Side-chain changes in a minibinder against phosphoribosylpyrophosphate synthetase

An arginine on a target loop marked one edge of the site, where it met acidic, polar and nonpolar side chains of the binder. Beside it lay a largely hydrophobic face of β-strands, bordered by acidic loops. The target was phosphoribosylpyrophosphate synthetase from Oceanidesulfovibrio, possibly a single domain of it.

Target sequence: MATPAQDEFLDVNERLEDLGFYRYDTTRGTSAYVKMLGEDDPGRFVVVADTTGRNAPGGHSTPVLVATYGDELTATAVTEYPSLEAFLRRLEN

Starting minibinder, 85 residues: ESDLDLLALAVRLAFAFKLIRRYKIAKKKGEKPRISDEKFEENIEIFYELAKVLRENVNPEDAQLKLILDVVDDAEKKLEKVLSN

In silico complex, binder last:
């Protein structure tokens, strides 16, 4: 039976996957949730990570950075949310 | 935020590889690729540019970020196989 933290992790993952994000991991090093904004457009995607910029959020209370990338090497927009839940509420409204 | 940009560059490198591989697979099957010949060549150039930027900007003494360099090296080897076929 999963622990409460494992249940929250699975719920976070499911909610983000329902919104079109998938978890990207660099062989257990760095991770984020990524949503591609176009199937054949490699320059447009959204990244969700914790405020270190290195790890996918593991819980609803985790503060997050949400960054949109276009053709440039740096983000075209970056928004900090006080929690993953705050970000999810914005999307689900 | 610079670490987020490095992770995002790794994501973009992986996506460029995906498009290049899909193009080569379509060409082998005799199907019309989803991207143009021009976009195919662009993604090869993007791939190598991103690999260079990542190698120049990832601090190899940072164990967590160094794993990005392993991803780059592996992806480059796979890309070279794809391009040689």

All structures and changes in binding described here were computed, and none was measured. Binder helix 1 lay across target Y24, V34, F45 and Y69, while helix 3 ran past target T26, G29 and the loop arginine, R54. Each variant was made from the current lead, initially the starting design, and compared with it.

The first change was L67→G in helix 3, where the leucine had rested against target G29. Given this change, the binder was predicted to bind far better, and the variant became the current lead. The glycine only grazed target T26 and T27, while farther away binder F15 and R22 gained contacts with target E39. The leucine may have crowded this edge of the site, so that removing it let the binder settle differently.

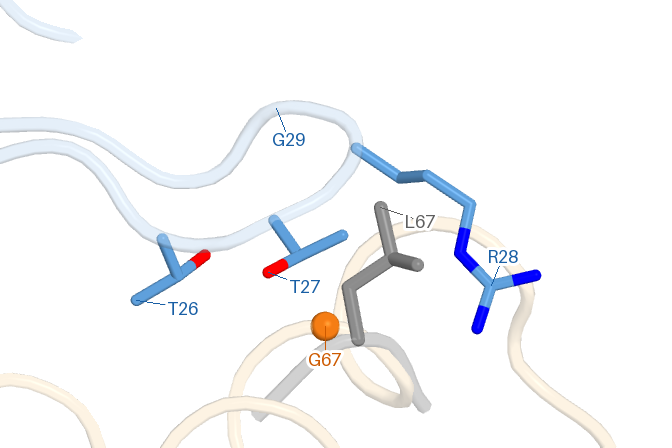
L67→G beside target T26, T27 and G29, with the old side chain in gray, the new residue in orange and target residues in blue. Only one of the repeated predictions is pictured each time, with dashes for its possible hydrogen bonds; the text follows the consensus of the predictions, so the two can differ.

V11→L lengthened a helix 1 side chain that sat against target Y24, V34 and F45. In the model, it greatly impaired recognition of the target. Leucine reached the same residues, but binder A10 lost target Y24, and binder F15 and R22 lost target E39. The space probably suited valine closely enough that an extra carbon displaced the helix.

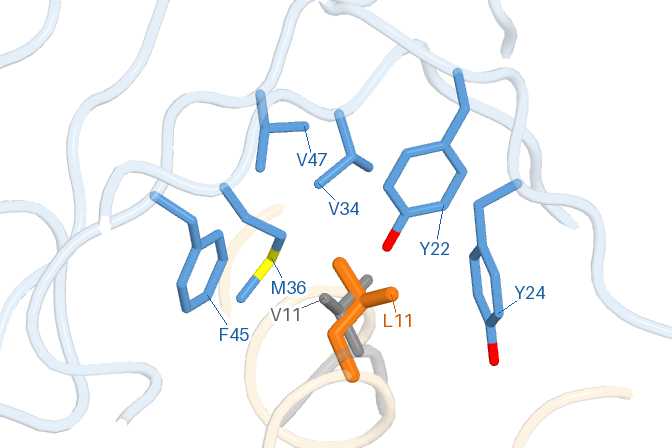
V11→L among target Y24, V34 and F45.

Q64→I replaced a helix 3 glutamine that lay against target G29, T30 and R54 and hydrogen-bonded to N55 and the G29 backbone. Predicted binding dropped steeply. Isoleucine made only glancing contacts, and binder L65 came away from target R54. A branched hydrocarbon has neither the reach nor the hydrogen-bonding groups of glutamine, which likely explained the loss.

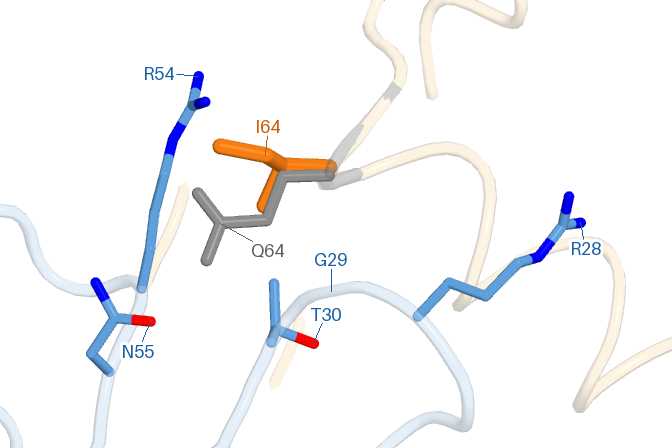
Q64→I near target G29, T30, R54 and N55.

The next variant combined D3→E, D5→A, R22→G and D70→P. Binder D3 had formed a salt bridge with target R54, and D5 had hydrogen-bonded to target Y69 and touched T74. Binder R22 had engaged target D40 and the E39 backbone, while D70 only brushed target T27. The computed verdict was much weaker binding than for the current lead. E3 kept the salt bridge, but the polar bonds of positions 5 and 22 disappeared. Those losses, or the strain of glycine and proline within helices, could each have contributed.

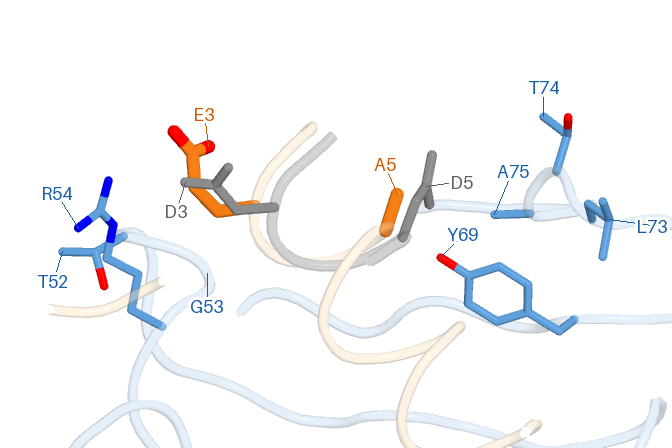
D3→E and D5→A with target R54, Y69 and T74.

A10→F put an aromatic ring where a helix 1 alanine had touched target Y24. The resulting sequence was modelled as binding far more loosely. F10 contacted target Y24 and T26 and made a backbone hydrogen bond to Y24, but binder L7 lost that tyrosine, and binder F15 and R22 lost target E39. The ring seemed to gain its contacts by disturbing the fit of the rest of the helix.

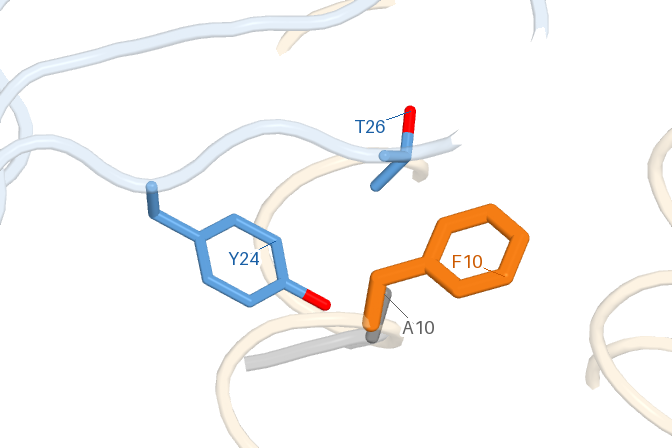
A10→F next to target Y24 and T26.

Q64→Y returned to the glutamine that bonded to target N55 and the G29 backbone. Introducing it was expected to lower binding sharply. Tyrosine still lay against target G29, T30 and R54 but made neither hydrogen bond. Together with the isoleucine result, this suggested that the position depended on the bonds of the amide, and that filling the space was insufficient.

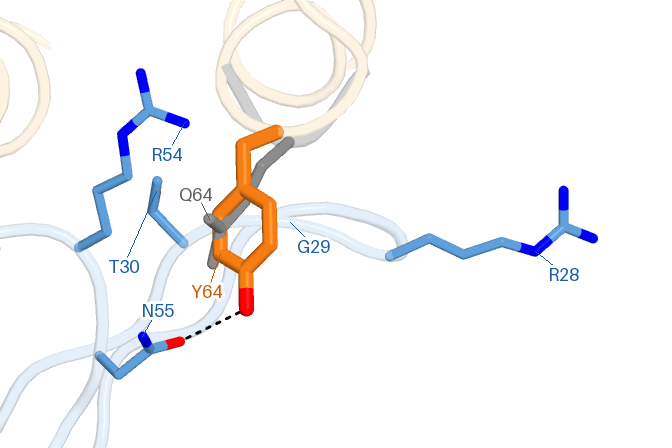
Q64→Y near target G29, T30, R54 and N55.

A8→L, R12→H, L65→R and I68→T were made together. In helix 1, A8 had faced target F45 and Y69, and R12 had lain on target F45 while bonding to the E72 backbone. In helix 3, L65 had touched target R54 and I68 target T26. With these changes the binder was predicted to bind far worse. It could not be placed reliably on the target, so no new contacts could be read. Crowding at position 8 and repulsion between the new arginine and target R54 were plausible but unconfirmed causes.

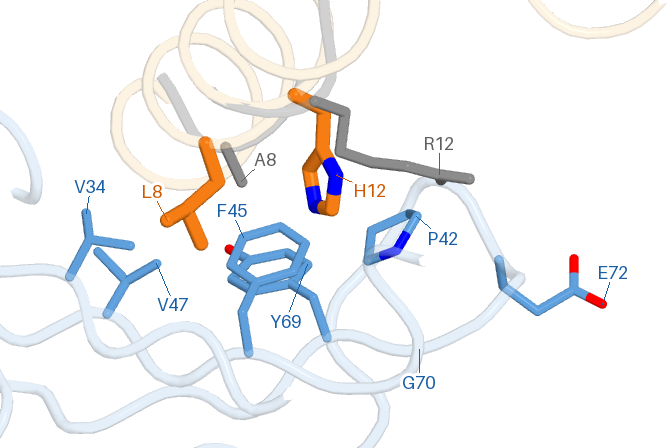
R12→H and A8→L, laid onto the earlier design's pose, with target F45, Y69 and E72.

L4→K and L7→F altered neighbouring turns of helix 1. L4 had contacted target V47, G53 and L65, with a backbone hydrogen bond to Y69, and L7 had contacted target Y24, T30, S31 and A32. According to the model, the pair severely impaired recognition. The position of the binder was again uncertain. A charge on a nonpolar patch or a ring too large for its space might have been responsible, but the effects were not separated.

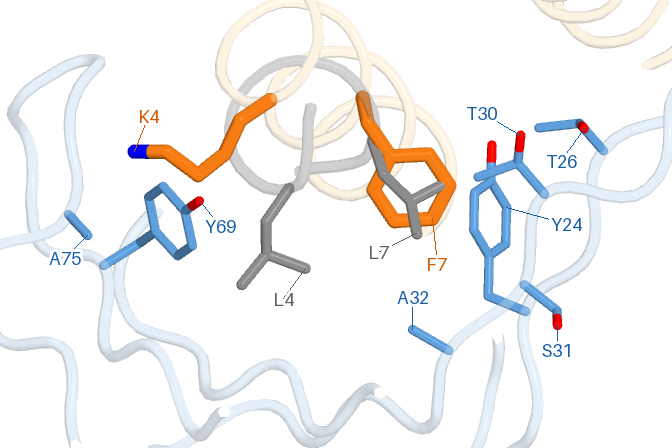
L7→F and L4→K with target Y24, S31, A32 and Y69.

A14→S changed a helix 1 residue with no stable target contact, and the accompanying L65→M changed the helix 3 leucine resting on target R54. Predicted binding rose, and this variant became the current lead. S14 touched and hydrogen-bonded to target Y24, the backbone of binder A10 also bonded to that tyrosine, and M65 stayed on target R54. The added bonds offered a likely explanation, although the more flexible methionine may have helped as well.

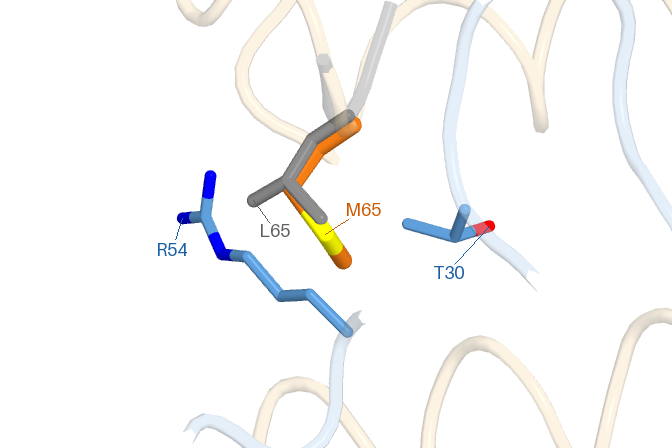
L65→M beside target T30 and R54.

R34→N and G67→Q followed. R34, on a binder loop, had formed salt bridges with target E39 and D40, and G67 had just reached target T26 and T27. Binding was computed to weaken relative to the current lead. N34 kept only a faint contact with target D40, and Q67 rested on target G29 as the original leucine had. Lost charge pairing, restored bulk or both could account for the decline.

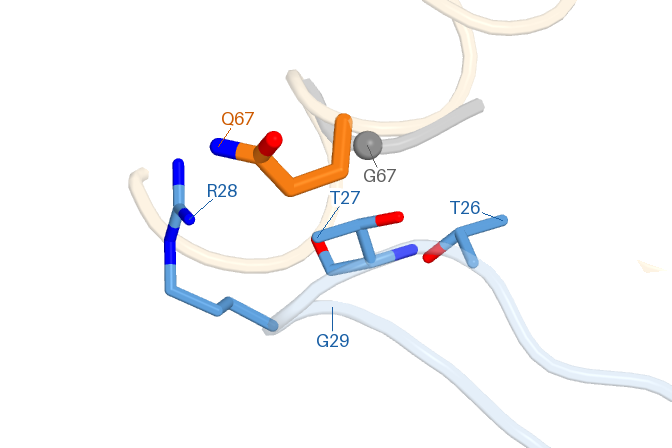
G67→Q beside target T26, T27 and G29.

A8→F enlarged the alanine facing target F45 and Y69. The sequence containing it was predicted to bind more loosely. The phenylalanine met the same aromatic residues, while binder R12 lost a hydrogen bond to the backbone of target D71. A small side chain here probably allowed helix 1 to lie closer to the strands and the adjoining loop.

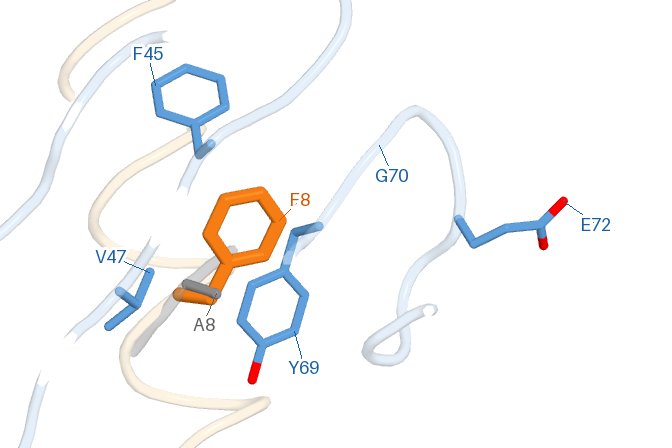
A8→F against target F45 and Y69.

L4→E placed an acid where leucine had contacted target G53 and L65. This change lowered modelled binding by a wide margin. Glutamate only skimmed target V47, G53, L65, A67 and Y69. This mostly nonpolar patch presumably offered little to repay the cost of stripping water from a carboxylate.

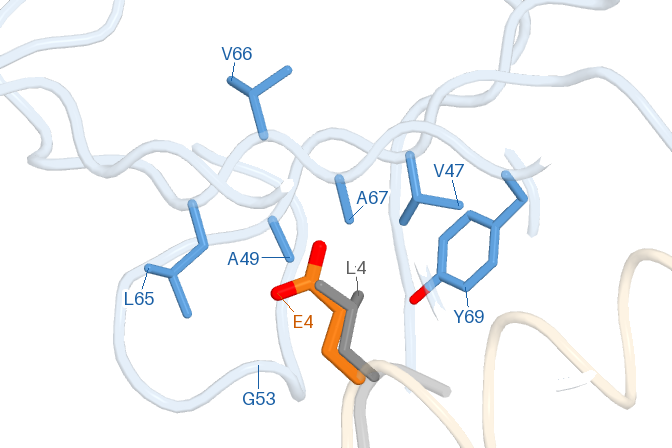
L4→E among target V47, G53, L65, A67 and Y69.

Another variant carried F15→M, R34→N, I35→R and G67→I. Binder F15 had lain against target M36, E39, D41 and P42, and R34 had paired with target E39 and D40. Binder I35 had touched target D40, and G67 had grazed target T26 and T27. So changed, the binder was expected to bind much worse. M15 kept only target M36 and P42, positions 34 and 35 disengaged, and I67 pressed on target T26 and G29. A looser hold on the acidic loop and renewed bulk at position 67 were both likely contributors.

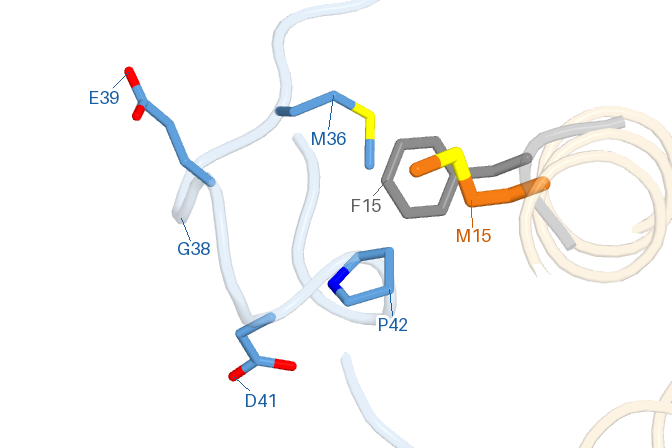
F15→M near target M36, E39, D41 and P42.

D3→E was then paired with L4→E, changing the aspartate that bridged to target R54 and the leucine on target G53 and L65. The model indicated heavily impaired recognition. E3 preserved the salt bridge, whereas E4 again made only marginal contact. Since L4→E alone had caused a large predicted loss, it was probably the main cause here too.

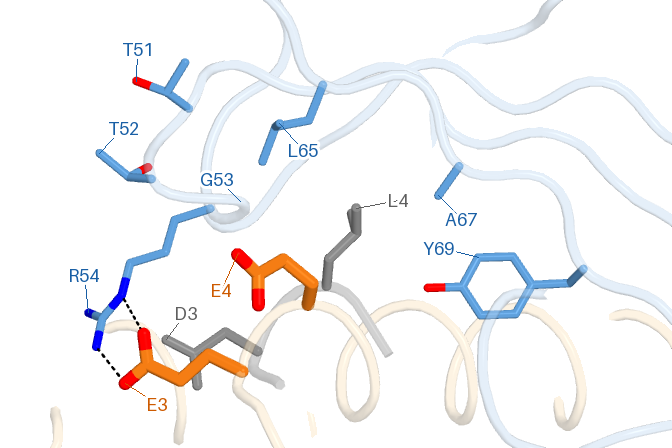
L4→E and D3→E with target G53, R54, L65 and Y69.

F15→Y added a hydroxyl to the helix 1 ring that lay against target M36, E39, D41 and P42. Predicted binding stayed about level, and the current lead was retained. Tyrosine exchanged target E39 for D40 and kept the other contacts, while binder R12 gained bonds to the backbone of target P42 and E72. The polar surroundings apparently accommodated either ring.

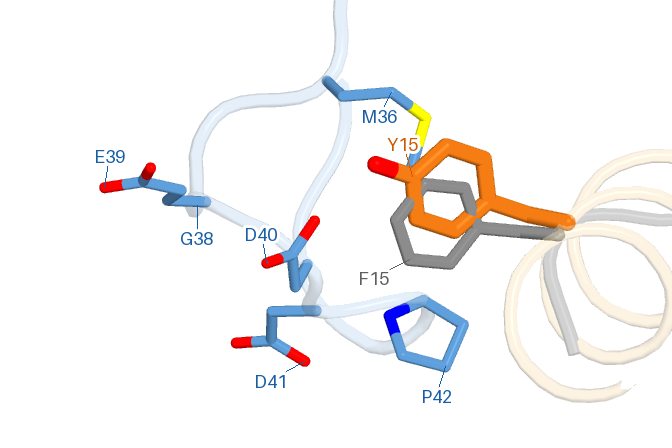
F15→Y near target M36, D40, D41 and P42.

E1→M replaced the N-terminal glutamate, which had only brushed target L73. Computed binding was essentially unchanged, so the current lead stood. Methionine settled against target L73, and binder D5 gained a bond to the backbone of target A75. A contact made by a probably mobile chain end may have been worth little on its own.

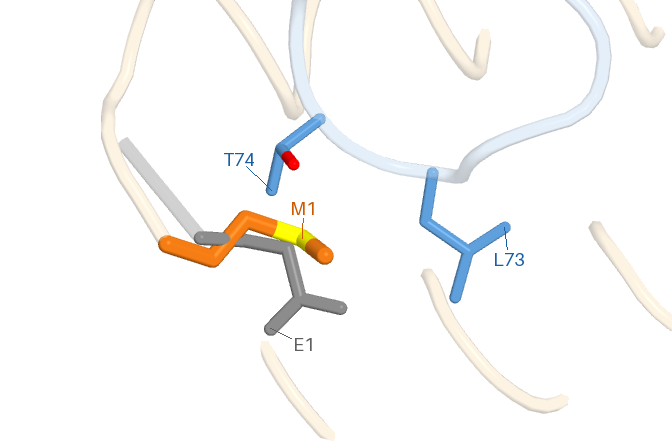
E1→M beside target L73 and T74.

A10→L came with D62→S. Binder A10 had touched target Y24 and bonded to it through its backbone, and D62, on a binder loop, had formed a salt bridge with target R54. This sequence bound far more loosely in the prediction. L10 still touched target Y24 but without the hydrogen bond, binder L7 lost target Y24 and S31, and S62 made no lasting contact. The effect on L7 echoed A10→F and suggested crowding, though the missing salt bridge could also have mattered.

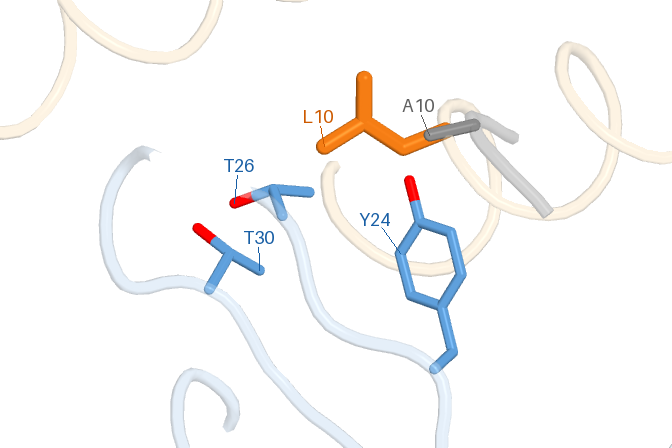
A10→L next to target Y24, T26 and T30.

E1→M, F15→Y, A63→E and G67→S were combined. Binder E1 had brushed target L73, and F15 had lain on target M36 and the acidic loop. Binder A63 had no stable contact, and G67 had grazed target T26 and T27. Introducing the set was predicted to raise binding, and it became the current lead. M1 and Y15 repeated their earlier contacts, E63 stayed clear of the target, and S67 hydrogen-bonded to target T26. Serine may have been small enough to add a bond without crowding, but it was not tested alone, and E63 or the combination could share the credit.

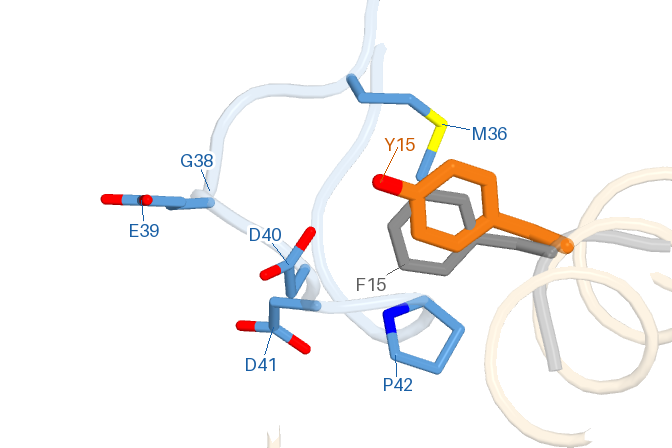
F15→Y in the combined variant, with target M36, D40, D41 and P42.

That variant ranked best overall, with a confidently modelled interface and far better predicted binding than the starting design. It differed from the start by E1→M, A14→S, F15→Y, A63→E, L65→M and L67→S.

Final sequence: MSDLDLLALAVRLSYAFKLIRRYKIAKKKGEKPRISDEKFEENIEIFYELAKVLRENVNPEDEQMKSILDVVDDAEKKLEKVLSN

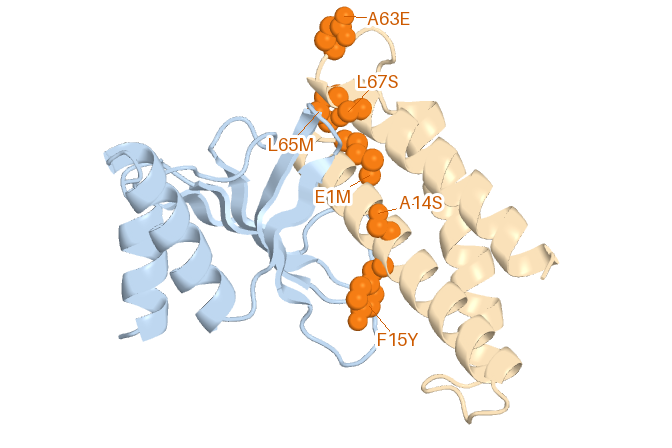
The whole final complex, with the target in pale blue, the binder in pale orange and the side chains that differ from the start as orange spheres.

Overall, the predictions favored a closely fitted nonpolar face on helix 1, with leucines at binder positions 4 and 7, valine at 11 and alanines at 8 and 10, covering target Y24, V34, F45, L65 and Y69. Phenylalanine and tyrosine served about equally at binder position 15, against target M36 and P42. On helix 3 they favored glutamine at 64, bonding to target G29 and N55, and a very small residue, glycine or serine, at 67.

Around this core, the best-ranked design offered D3 and D62 to target R54, and R22 and R34 to the acidic loop at target E39 and D40. Binder D5 bonded to target Y69, S14 to target Y24, and R12 to the target's loop backbones. The evidence for these polar positions was less direct, because they were changed only in combinations. The predictions argued against a charge at binder position 4, added bulk at 8, 10, 11 or 67, and loss of the amide at 64, and every variant that gave up the salt bridges of positions 22, 34 or 62 ranked lower.